# Substitutions in a 65-residue minibinder against a Vibrionaceae ABM domain-containing protein

The target was the ABM domain-containing protein from Vibrionaceae.

Target sequence: MLSVVAFITPKSEFYAECKQKAEGILTATRGEAGCLRFELYENKAKDQLILVENWVDQAALDEHYSQPYITPIFEFYKTALTQEPQIHKMINVEG

Starting binder sequence: QNNRDMEMTREQLIDVLEVLQDATGMSFEIDENGGFIFFNASDEMKDILESLVGASDSSPEITFQ

Predicted complex (target, then binder):
């Protein structure tokens, strides 16, 4: 199982559109066979979006990144964010 | 427009902290004042935890052990 926490920091003029695009993929992403959790939040200041995700394995996450509805989001984010998305991937260590 | 359905509640924050606890060697406890005490957090995990807690609607105090 993989856990992902991602921080998305839009430029102020693009915040609403970045949020809308992220909201627009929630249903499709949650429908992917390898998706165990896909939750979108925003911070109090409403200047950063937060994704909390669980995937069955790396292949499932790779499949998600290859989806045709994901590619346009990343293309838009190249110009709409103040920095690259901060993606923190964690692999569950058998304990 | 204020859309508060996307703001992380304290309950949702605790759910996320449990995900991180299950996925890593980090653990947490809630103190008598409602703050969080984190154990075994790496430097990267500390940054994640500070960002998550700060994004929540309550913004509770946090301590690293």
């Amino acid at each position: 199982m993989l856990s992902v926490v991602a921080f998305i920091t839009p430029k102020s003029e693009f915040y609403a559109e970045c949020k809308q695009k992220a909201e627009g993929i929630l249903t499709a992403t949650r429908g992917e066979a390898g998706c165990l959790r896909f939750e979108l939040y925003e911070n109090k200041a409403k200047d950063q979006l937060i994704l909390v995700e669980n995937w069955v394995d790396q292949a499932a996450l790779d499949e998600h990144y290859s989806q045709p509805y994901i590619t346009p989001i990343f293309e838009f984010y190249k110009t709409a964010l103040t920095q690259e998305p901060q993606i923190h991937k964690m692999i569950n260590v058998e304990g | 427009q204020n859309n508060r359905d996307m703001e992380m509640t304290r309950e949702q924050l605790i759910d996320v902290l449990e995900v991180l606890q299950d996925a890593t060697g980090m653990s947490f406890e809630i103190d008598e004042n409602g703050g969080f005490i984190f154990f075994n957090a790496s430097d990267e995990m500390k940054d994640i935890l500070e960002s998550l807690v700060g994004a929540s609607d309550s913004s509770p105090e946090i301590t690293f052990q």

All structures and all changes in binding reported here were computed, not measured.

## Step 1: S58Y

The first substitution replaced Ser58, in the binder's C-terminal loop, with Tyr. It was predicted to destabilize the complex. In the starting design, which served as the first reference, Ser58 made only slight contact with the target's Lys44. The Tyr58 variant could not be placed reliably on the target, so its own contacts are unknown. Tyr is far bulkier than Ser, and one possible reading is that this edge of the interface had little room for a large ring. The reference was kept.

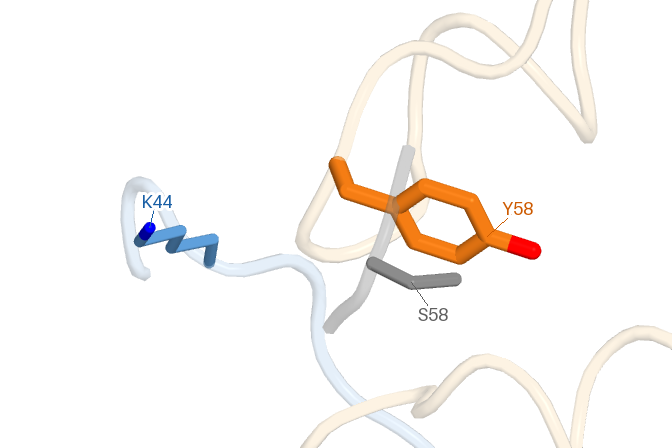
Close-up of S58Y, with the old side chain in gray, the new one in orange and the target's Lys44 in blue. Each close-up shows one of several predicted models, with close polar atoms joined by dashes; the text counts only contacts that most of the models share.

## Step 2: S51D

Ser51, on the binder's second helix, was changed to Asp. Predicted affinity was lower than that of the reference. Ser51 had rested against the target's Phe7, an aromatic residue on a strand. No dependable position was obtained for the Asp51 variant, so what replaced that contact cannot be described. A likely contributor is the negative charge of Asp, which gains little from sitting beside a nonpolar ring. The starting design remained the reference.

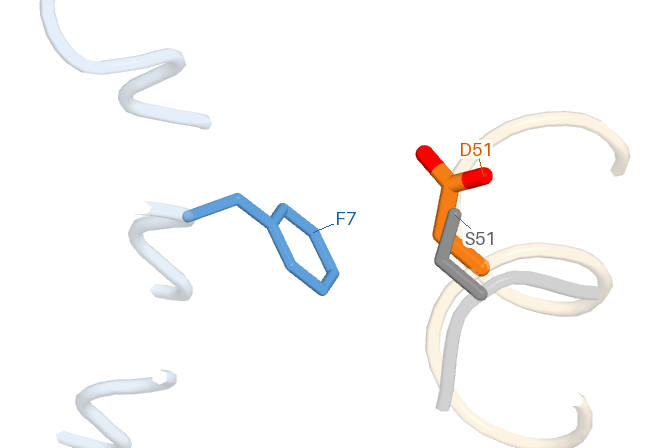
Close-up of S51D, showing the old and new side chains near the target's Phe7.

## Step 3: M6V

This substitution exchanged Met6, in the binder's N-terminal loop, for Val. Computed binding went down. Met6 had lain across the target's Lys19, Glu23, Leu40 and Glu42, and its backbone was hydrogen-bonded to the backbone of Glu42. The model gave no trustworthy placement for the Val6 variant, so it is not known which of these contacts survived. Val is nonpolar like Met but shorter, and it may cover less of this broad patch. Met6 was retained.

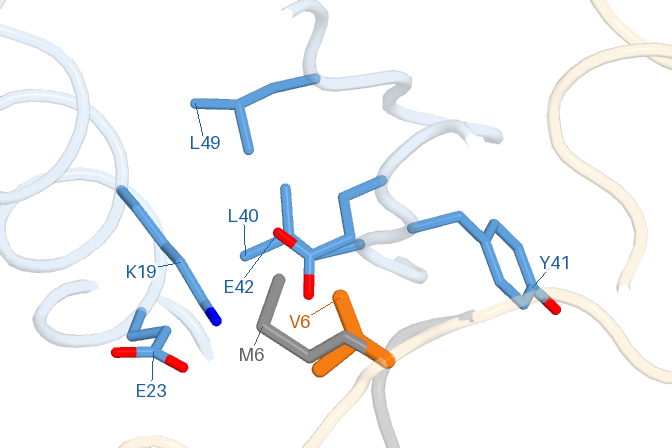
Close-up of M6V, with the target's Lys19, Glu23, Leu40, Tyr41, Glu42 and Leu49 drawn.

## Step 4: N3E

Asn3, near the start of the binder's N-terminal loop, was replaced by Glu. Predicted affinity was essentially unchanged. Asn3 had only brushed the target's Lys19, Glu42 and Lys46, and Glu3 kept no lasting contact with the target. Elsewhere, the backbone of the binder's Asp22 gained a hydrogen bond to the target's Asn92, without a visible benefit overall. The target residues near position 3 carry both positive and negative charges, which may be why an added negative charge made little difference. The substitution was not carried forward.

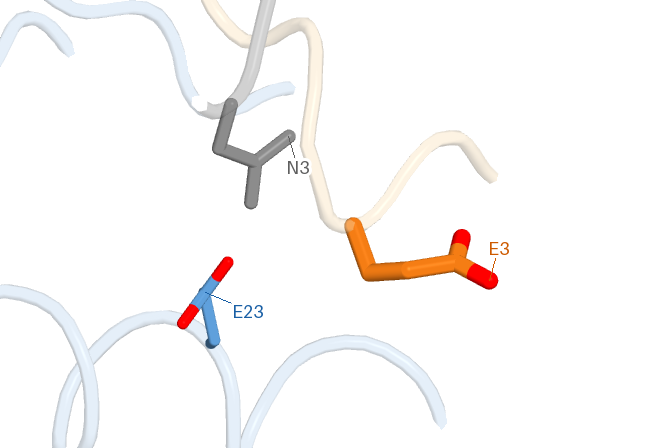
Close-up of N3E, with the old binder laid onto the new pose and the target's Glu23 drawn.

## Step 5: D57A

In the C-terminal loop, Asp57 was changed to Ala, removing a negative charge. The complex was predicted to be about as stable as before. Asp57 had touched the target's Lys44 only lightly, and Ala57 did the same. Opposite charges could in principle attract here, but the flat result suggests that Asp57 drew little from its nearness to Lys44. The reference kept Asp57.

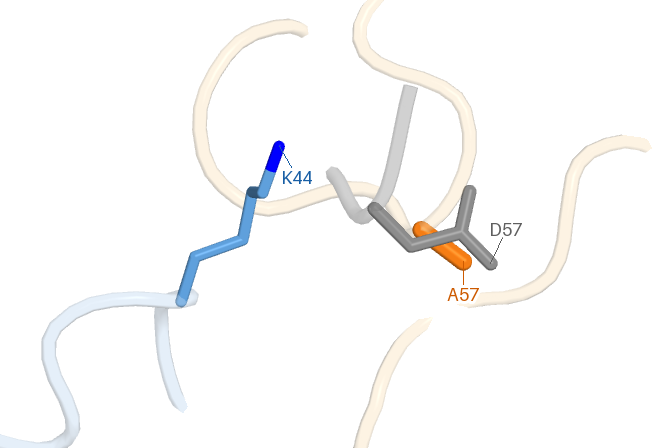
Close-up of D57A, showing the old and new side chains near the target's Lys44.

## Step 6: E7Y

Glu7, between Met6 and Met8 in the N-terminal loop, was replaced by Tyr. The substitution was predicted to destabilize the complex. Glu7 had made light contact with the target's Tyr41, Glu42 and Lys44. The Tyr7 variant had no well-defined placement, so its contacts cannot be compared. The change removed a negative charge near Lys44 and added a bulky ring, and either could have contributed. Glu7 stayed in the reference.

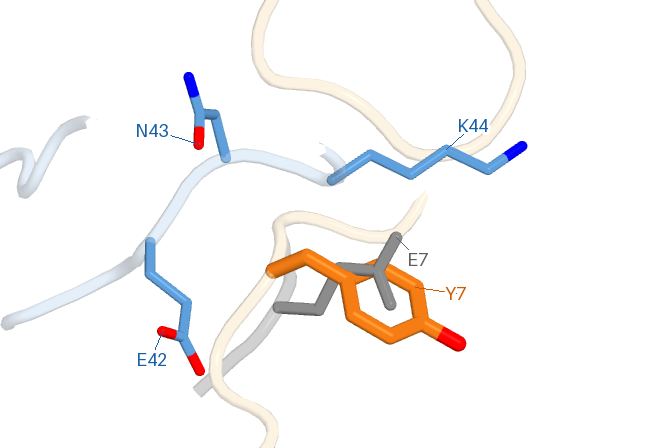
Close-up of E7Y, with the target's Glu42, Asn43 and Lys44 drawn.

## Step 7: I48Y

Ile48, on the second helix, was changed to Tyr. Predicted affinity fell. Ile48 had been packed against the target's His88, on a strand. No reliable position was found for the Tyr48 variant, so the fate of that contact is unknown. Tyr is larger than Ile and carries a polar hydroxyl group, and it may not have fitted the space that the compact aliphatic side chain occupied. Ile48 was kept.

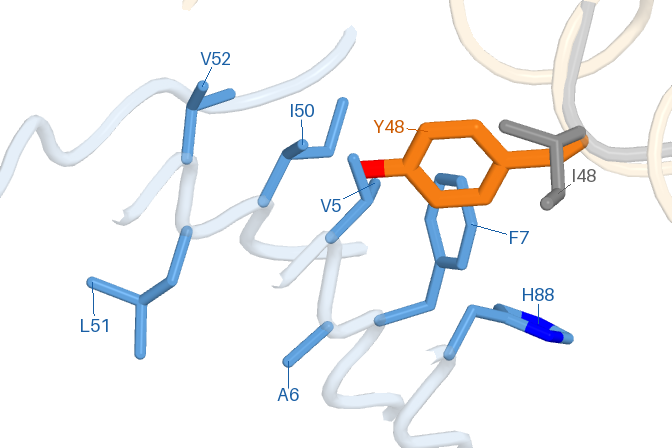
Close-up of I48Y, with the variant laid onto the earlier design's pose and the target's Val5, Ala6, Phe7, Ile50, Leu51, Val52 and His88 drawn.

## Step 8: S51K

Position 51 was tested again, this time with Lys in place of Ser. Predicted affinity rose by a large margin. Lys51 still lay against the target's Phe7, as Ser51 had, and it also formed a hydrogen bond to the target's Gln86. The neighbouring Ile48 gained contact with Phe7 as well. Lys has a long, partly nonpolar chain with a polar end, so it plausibly served both the ring and the more distant polar residue. S51K was carried forward, and the design containing it became the reference.

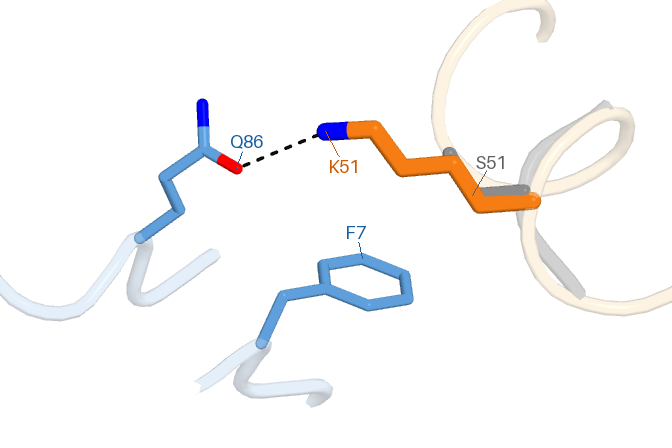
Close-up of S51K, showing the old and new side chains near the target's Phe7 and Gln86.

## Step 9: D22N

With Lys51 in place, Asp22, toward the end of the first helix, was changed to Asn. There was no meaningful change in predicted affinity. Both the old and the new side chain made only marginal contact with the target's Asn92. The two are almost the same size and differ mainly in charge, so the result suggests that the charge of Asp22 mattered little here. Asp22 remained.

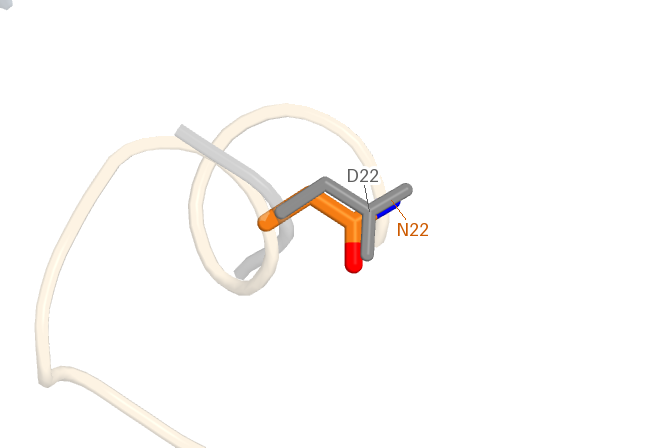
Close-up of D22N, showing the old and new side chains, with no target residue close enough to be drawn.

## Step 10: I48Y beside Lys51

The Ile48 to Tyr substitution was repeated in the new reference. This time computed binding went down sharply. In this background Ile48 was packed against three target residues, Val5, Phe7 and His88, rather than His88 alone. Once more the Tyr48 variant could not be placed with confidence. The larger loss may reflect the larger set of contacts that Ile48 now held, although the missing placement leaves this unproven. The reference was unchanged.

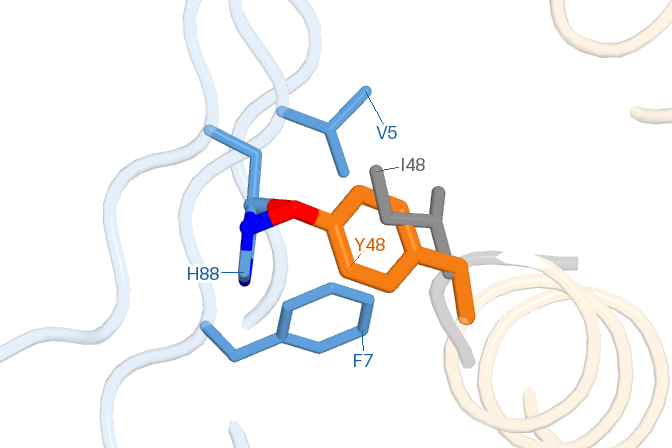
Close-up of I48Y in the design with Lys51, with the target's Val5, Phe7 and His88 drawn.

## Step 11: M45F

Met45, on the second helix, was replaced by Phe. The complex was predicted to be strongly destabilized. Met45 had only grazed the target's Met90, whereas Phe45 packed firmly against it. At the same time, the binder's neighbouring Glu44 lost its packing against the target's His88. The new aromatic contact therefore came with a local loss, and the bulk of the ring may have disturbed its neighbour. Met45 was retained.

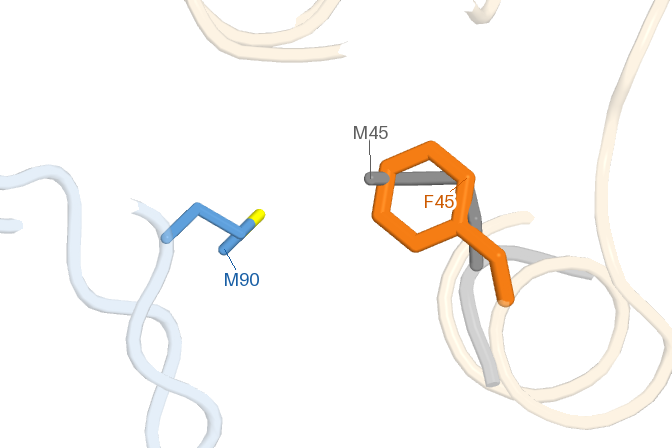
Close-up of M45F, showing the old and new side chains near the target's Met90.

## Step 12: A23Y

Near the end of the first helix, Ala23 was changed to Tyr. Predicted affinity stayed about level with the reference. Ala23 had made slight contact with the target's Ser3, Ile91 and Asn92. Tyr23 reached further, packing against Met1, Leu2, Ser3 and Asn92. The contacts alone do not explain why this wider coverage brought no predicted gain. Ala23 was kept.

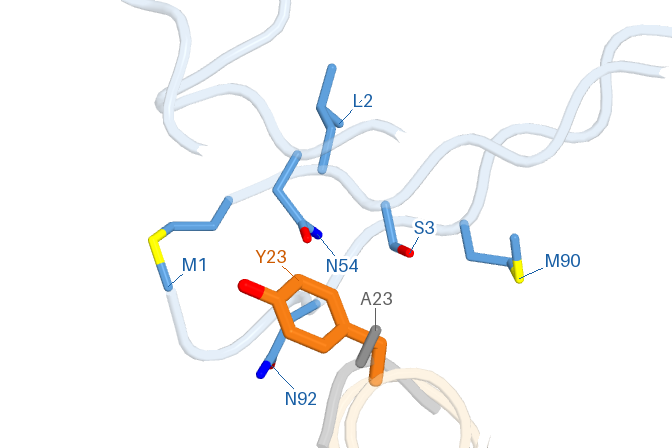
Close-up of A23Y, with the target's Met1, Leu2, Ser3, Asn54, Met90 and Asn92 drawn.

## Step 13: T24F

Thr24, in the loop just after the first helix, was replaced by Phe. Predicted affinity decreased greatly. Both Thr24 and Phe24 packed against the target's Met90, so the direct contact was preserved. What disappeared was the packing of the binder's Glu44 against the target's His88, the same loss seen with M45F. A bulky ring beside Met90 may have shifted the surrounding fit. Thr24 stayed in the reference.

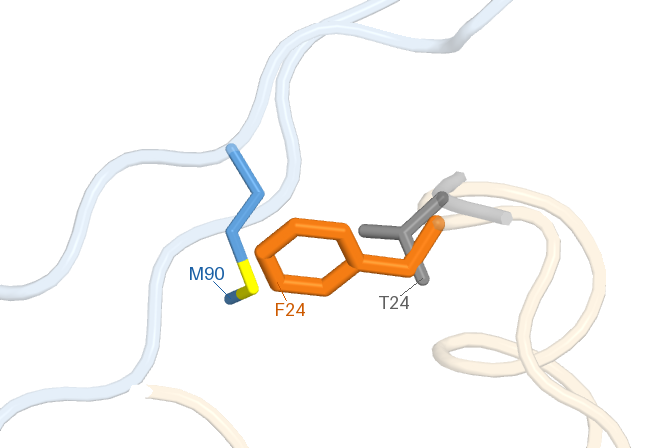
Close-up of T24F, showing the old and new side chains near the target's Met90.

## Step 14: I48V

Ile48 was next exchanged for Val, a slightly smaller aliphatic residue. Computed binding held steady. Val48 packed against the same three target residues as Ile48: Val5, Phe7 and His88. Since the shape and nonpolar character were largely preserved, the neutral result is unsurprising, and it contrasts with both tests of Tyr at this position. Ile48 was kept.

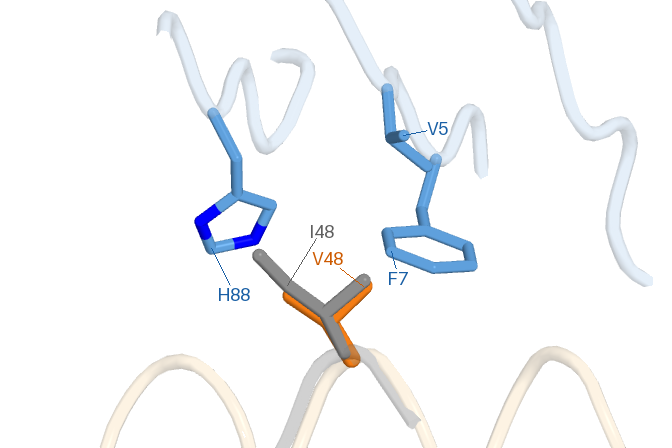
Close-up of I48V, with the target's Val5, Phe7 and His88 drawn.

## Step 15: V19M

On the first helix, Val19 was changed to Met. The substitution was predicted to stabilize the complex, by a clear margin though a smaller one than S51K. Val19 had made only light contact with the target's Ser3, Arg37 and Asn54. Met19 packed firmly against all three and also against Val52. The longer, nonpolar side chain probably covered surface that Val could not reach. V19M was carried forward, giving a reference with both Met19 and Lys51.

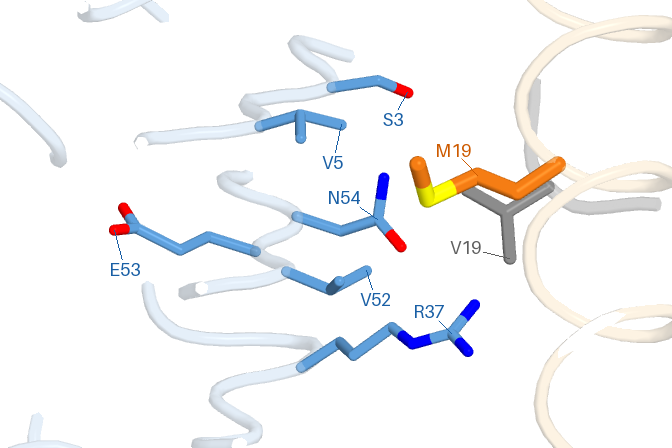
Close-up of V19M, with the target's Ser3, Val5, Arg37, Val52, Glu53 and Asn54 drawn.

## Step 16: L20Y

Leu20, next to Met19 on the first helix, was replaced by Tyr. Predicted affinity dropped severely. Tyr20 kept the contact with the target's Met90 and added Val5, while the binder's Ala23 gained packing on Met90 and Leu52 gained packing on Phe7. Against these gains, Met19 lost its packing on Arg37 and Asn54, and Glu44 lost its hydrogen bond to His88. The larger Tyr probably disturbed established neighbours. Leu20 was retained.

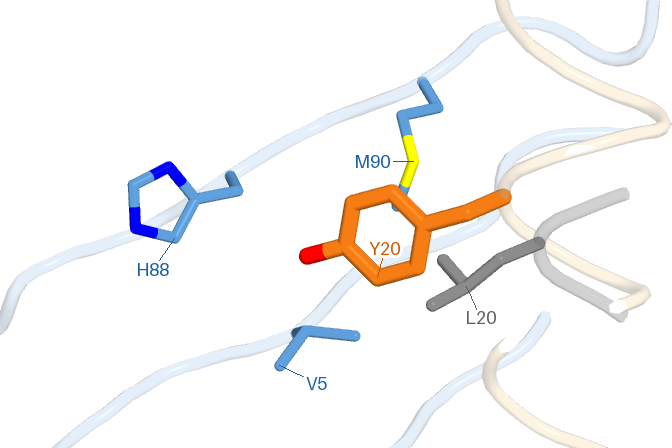
Close-up of L20Y, with the target's Val5, His88 and Met90 drawn.

## Step 17: K51D

Lys51 was changed to Asp, returning to a residue tested earlier on the Ser51 background. Predicted affinity was again lower. Asp51 still packed against the target's Phe7, and the binder's Leu52 gained contact with the same ring, but the hydrogen bond to Gln86 was gone. Asp is shorter than Lys and negatively charged, so it probably could not take over both roles of the Lys side chain. Lys51 was kept.

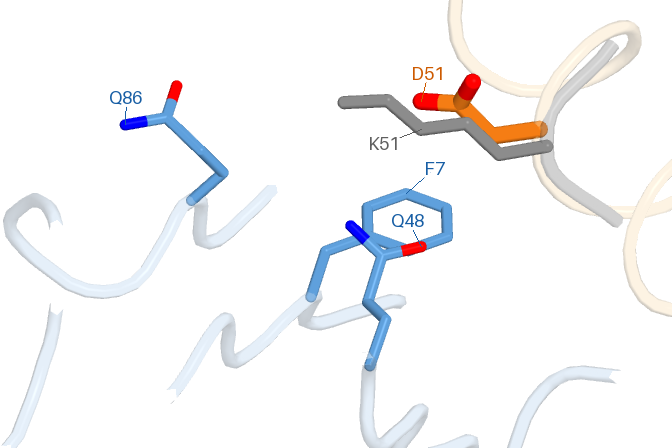
Close-up of K51D, with the target's Phe7, Gln48 and Gln86 drawn.

## Step 18: M6F

Met6 was tested a second time, now as Phe. The predicted effect was neutral. Phe6 still packed against the target's Lys19, Glu23, Leu40 and Tyr41, and the backbone hydrogen bond with Glu42 remained. Side-chain packing on Glu42 was lost, and the binder's Asp5 came close to that residue, placing two negative charges near each other. Phe, unlike the smaller Val, is large enough to cover most of the patch, which may be why it was tolerated. Met6 remained.

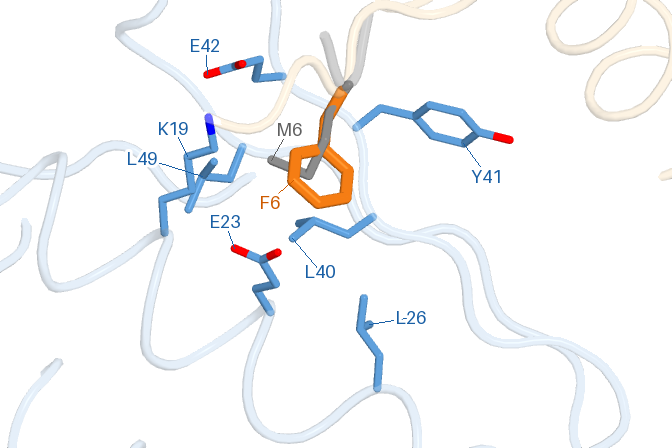
Close-up of M6F, with the target's Lys19, Glu23, Leu26, Leu40, Tyr41, Glu42 and Leu49 drawn.

## Step 19: D5E

Asp5, in the N-terminal loop, was lengthened to Glu. The complex was predicted to be neither more nor less stable. Neither side chain held a lasting contact with the target, and both carry the same negative charge, so little difference would be expected. Asp5 was kept.

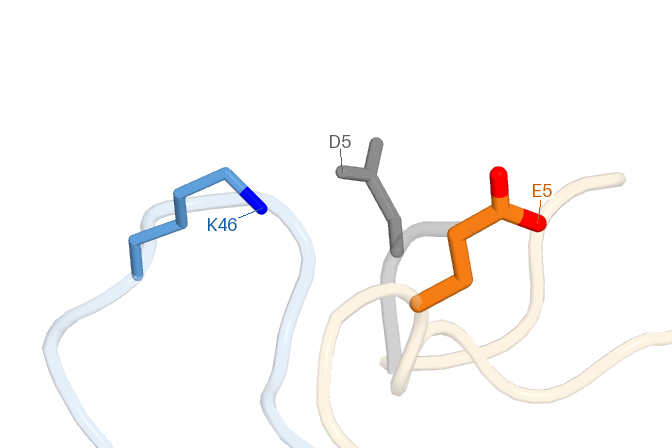
Close-up of D5E, showing the old and new side chains near the target's Lys46.

## The best design

The best design overall was the reference set at V19M, which differed from the starting binder by S51K and V19M. Its predicted affinity was far higher than that of the start.

Final binder sequence: QNNRDMEMTREQLIDVLEMLQDATGMSFEIDENGGFIFFNASDEMKDILEKLVGASDSSPEITFQ

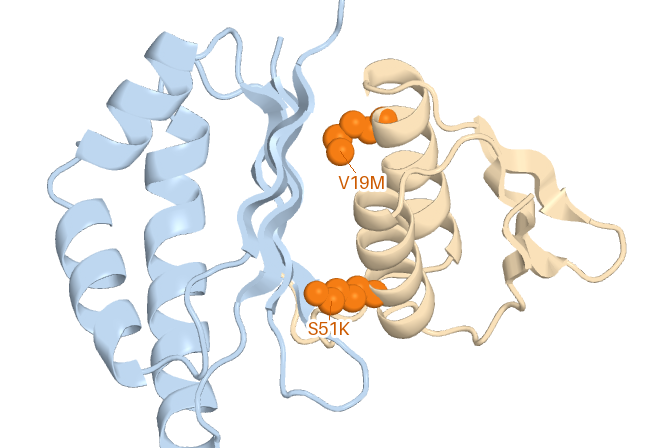
The whole final complex, with the target in pale blue, the binder in pale orange and the side chains that differ from the start as orange spheres.

## What this target wants from a binder

The predictions favored a mostly nonpolar interface with a few well-placed polar contacts. At position 51, facing the target's Phe7 and Gln86, they favored a long side chain with a polar end: Lys was preferred to Ser, and Asp was disfavored in both backgrounds. At position 19, the long, flexible Met was preferred to Val beside Ser3, Arg37, Val52 and Asn54.

Position 48 called for a compact aliphatic residue against Val5, Phe7 and His88. Ile and Val were equivalent there, while Tyr was unfavorable twice. Position 6 suited a large nonpolar residue, either Met or Phe, over Lys19, Glu23, Leu40 and Tyr41, and Val appeared too small.

Around Met90, the predictions favored keeping Leu20, Thr24 and Met45. Each aromatic replacement kept or gained contact with Met90 but disturbed the binder's Glu44 at His88, so new bulk there is best avoided. That shared loss is a correlation, not a proven cause. Tyr was also disfavored at positions 7 and 58, yet tolerated at 23, so the caution about aromatic residues is local, not general.

The small changes tested at positions 3, 5, 22 and 57 had little predicted effect, which makes these positions poor places to look for large gains. The final model also paired the binder's Asp15 with the target's Arg37 in a salt bridge, but no substitution tested its value.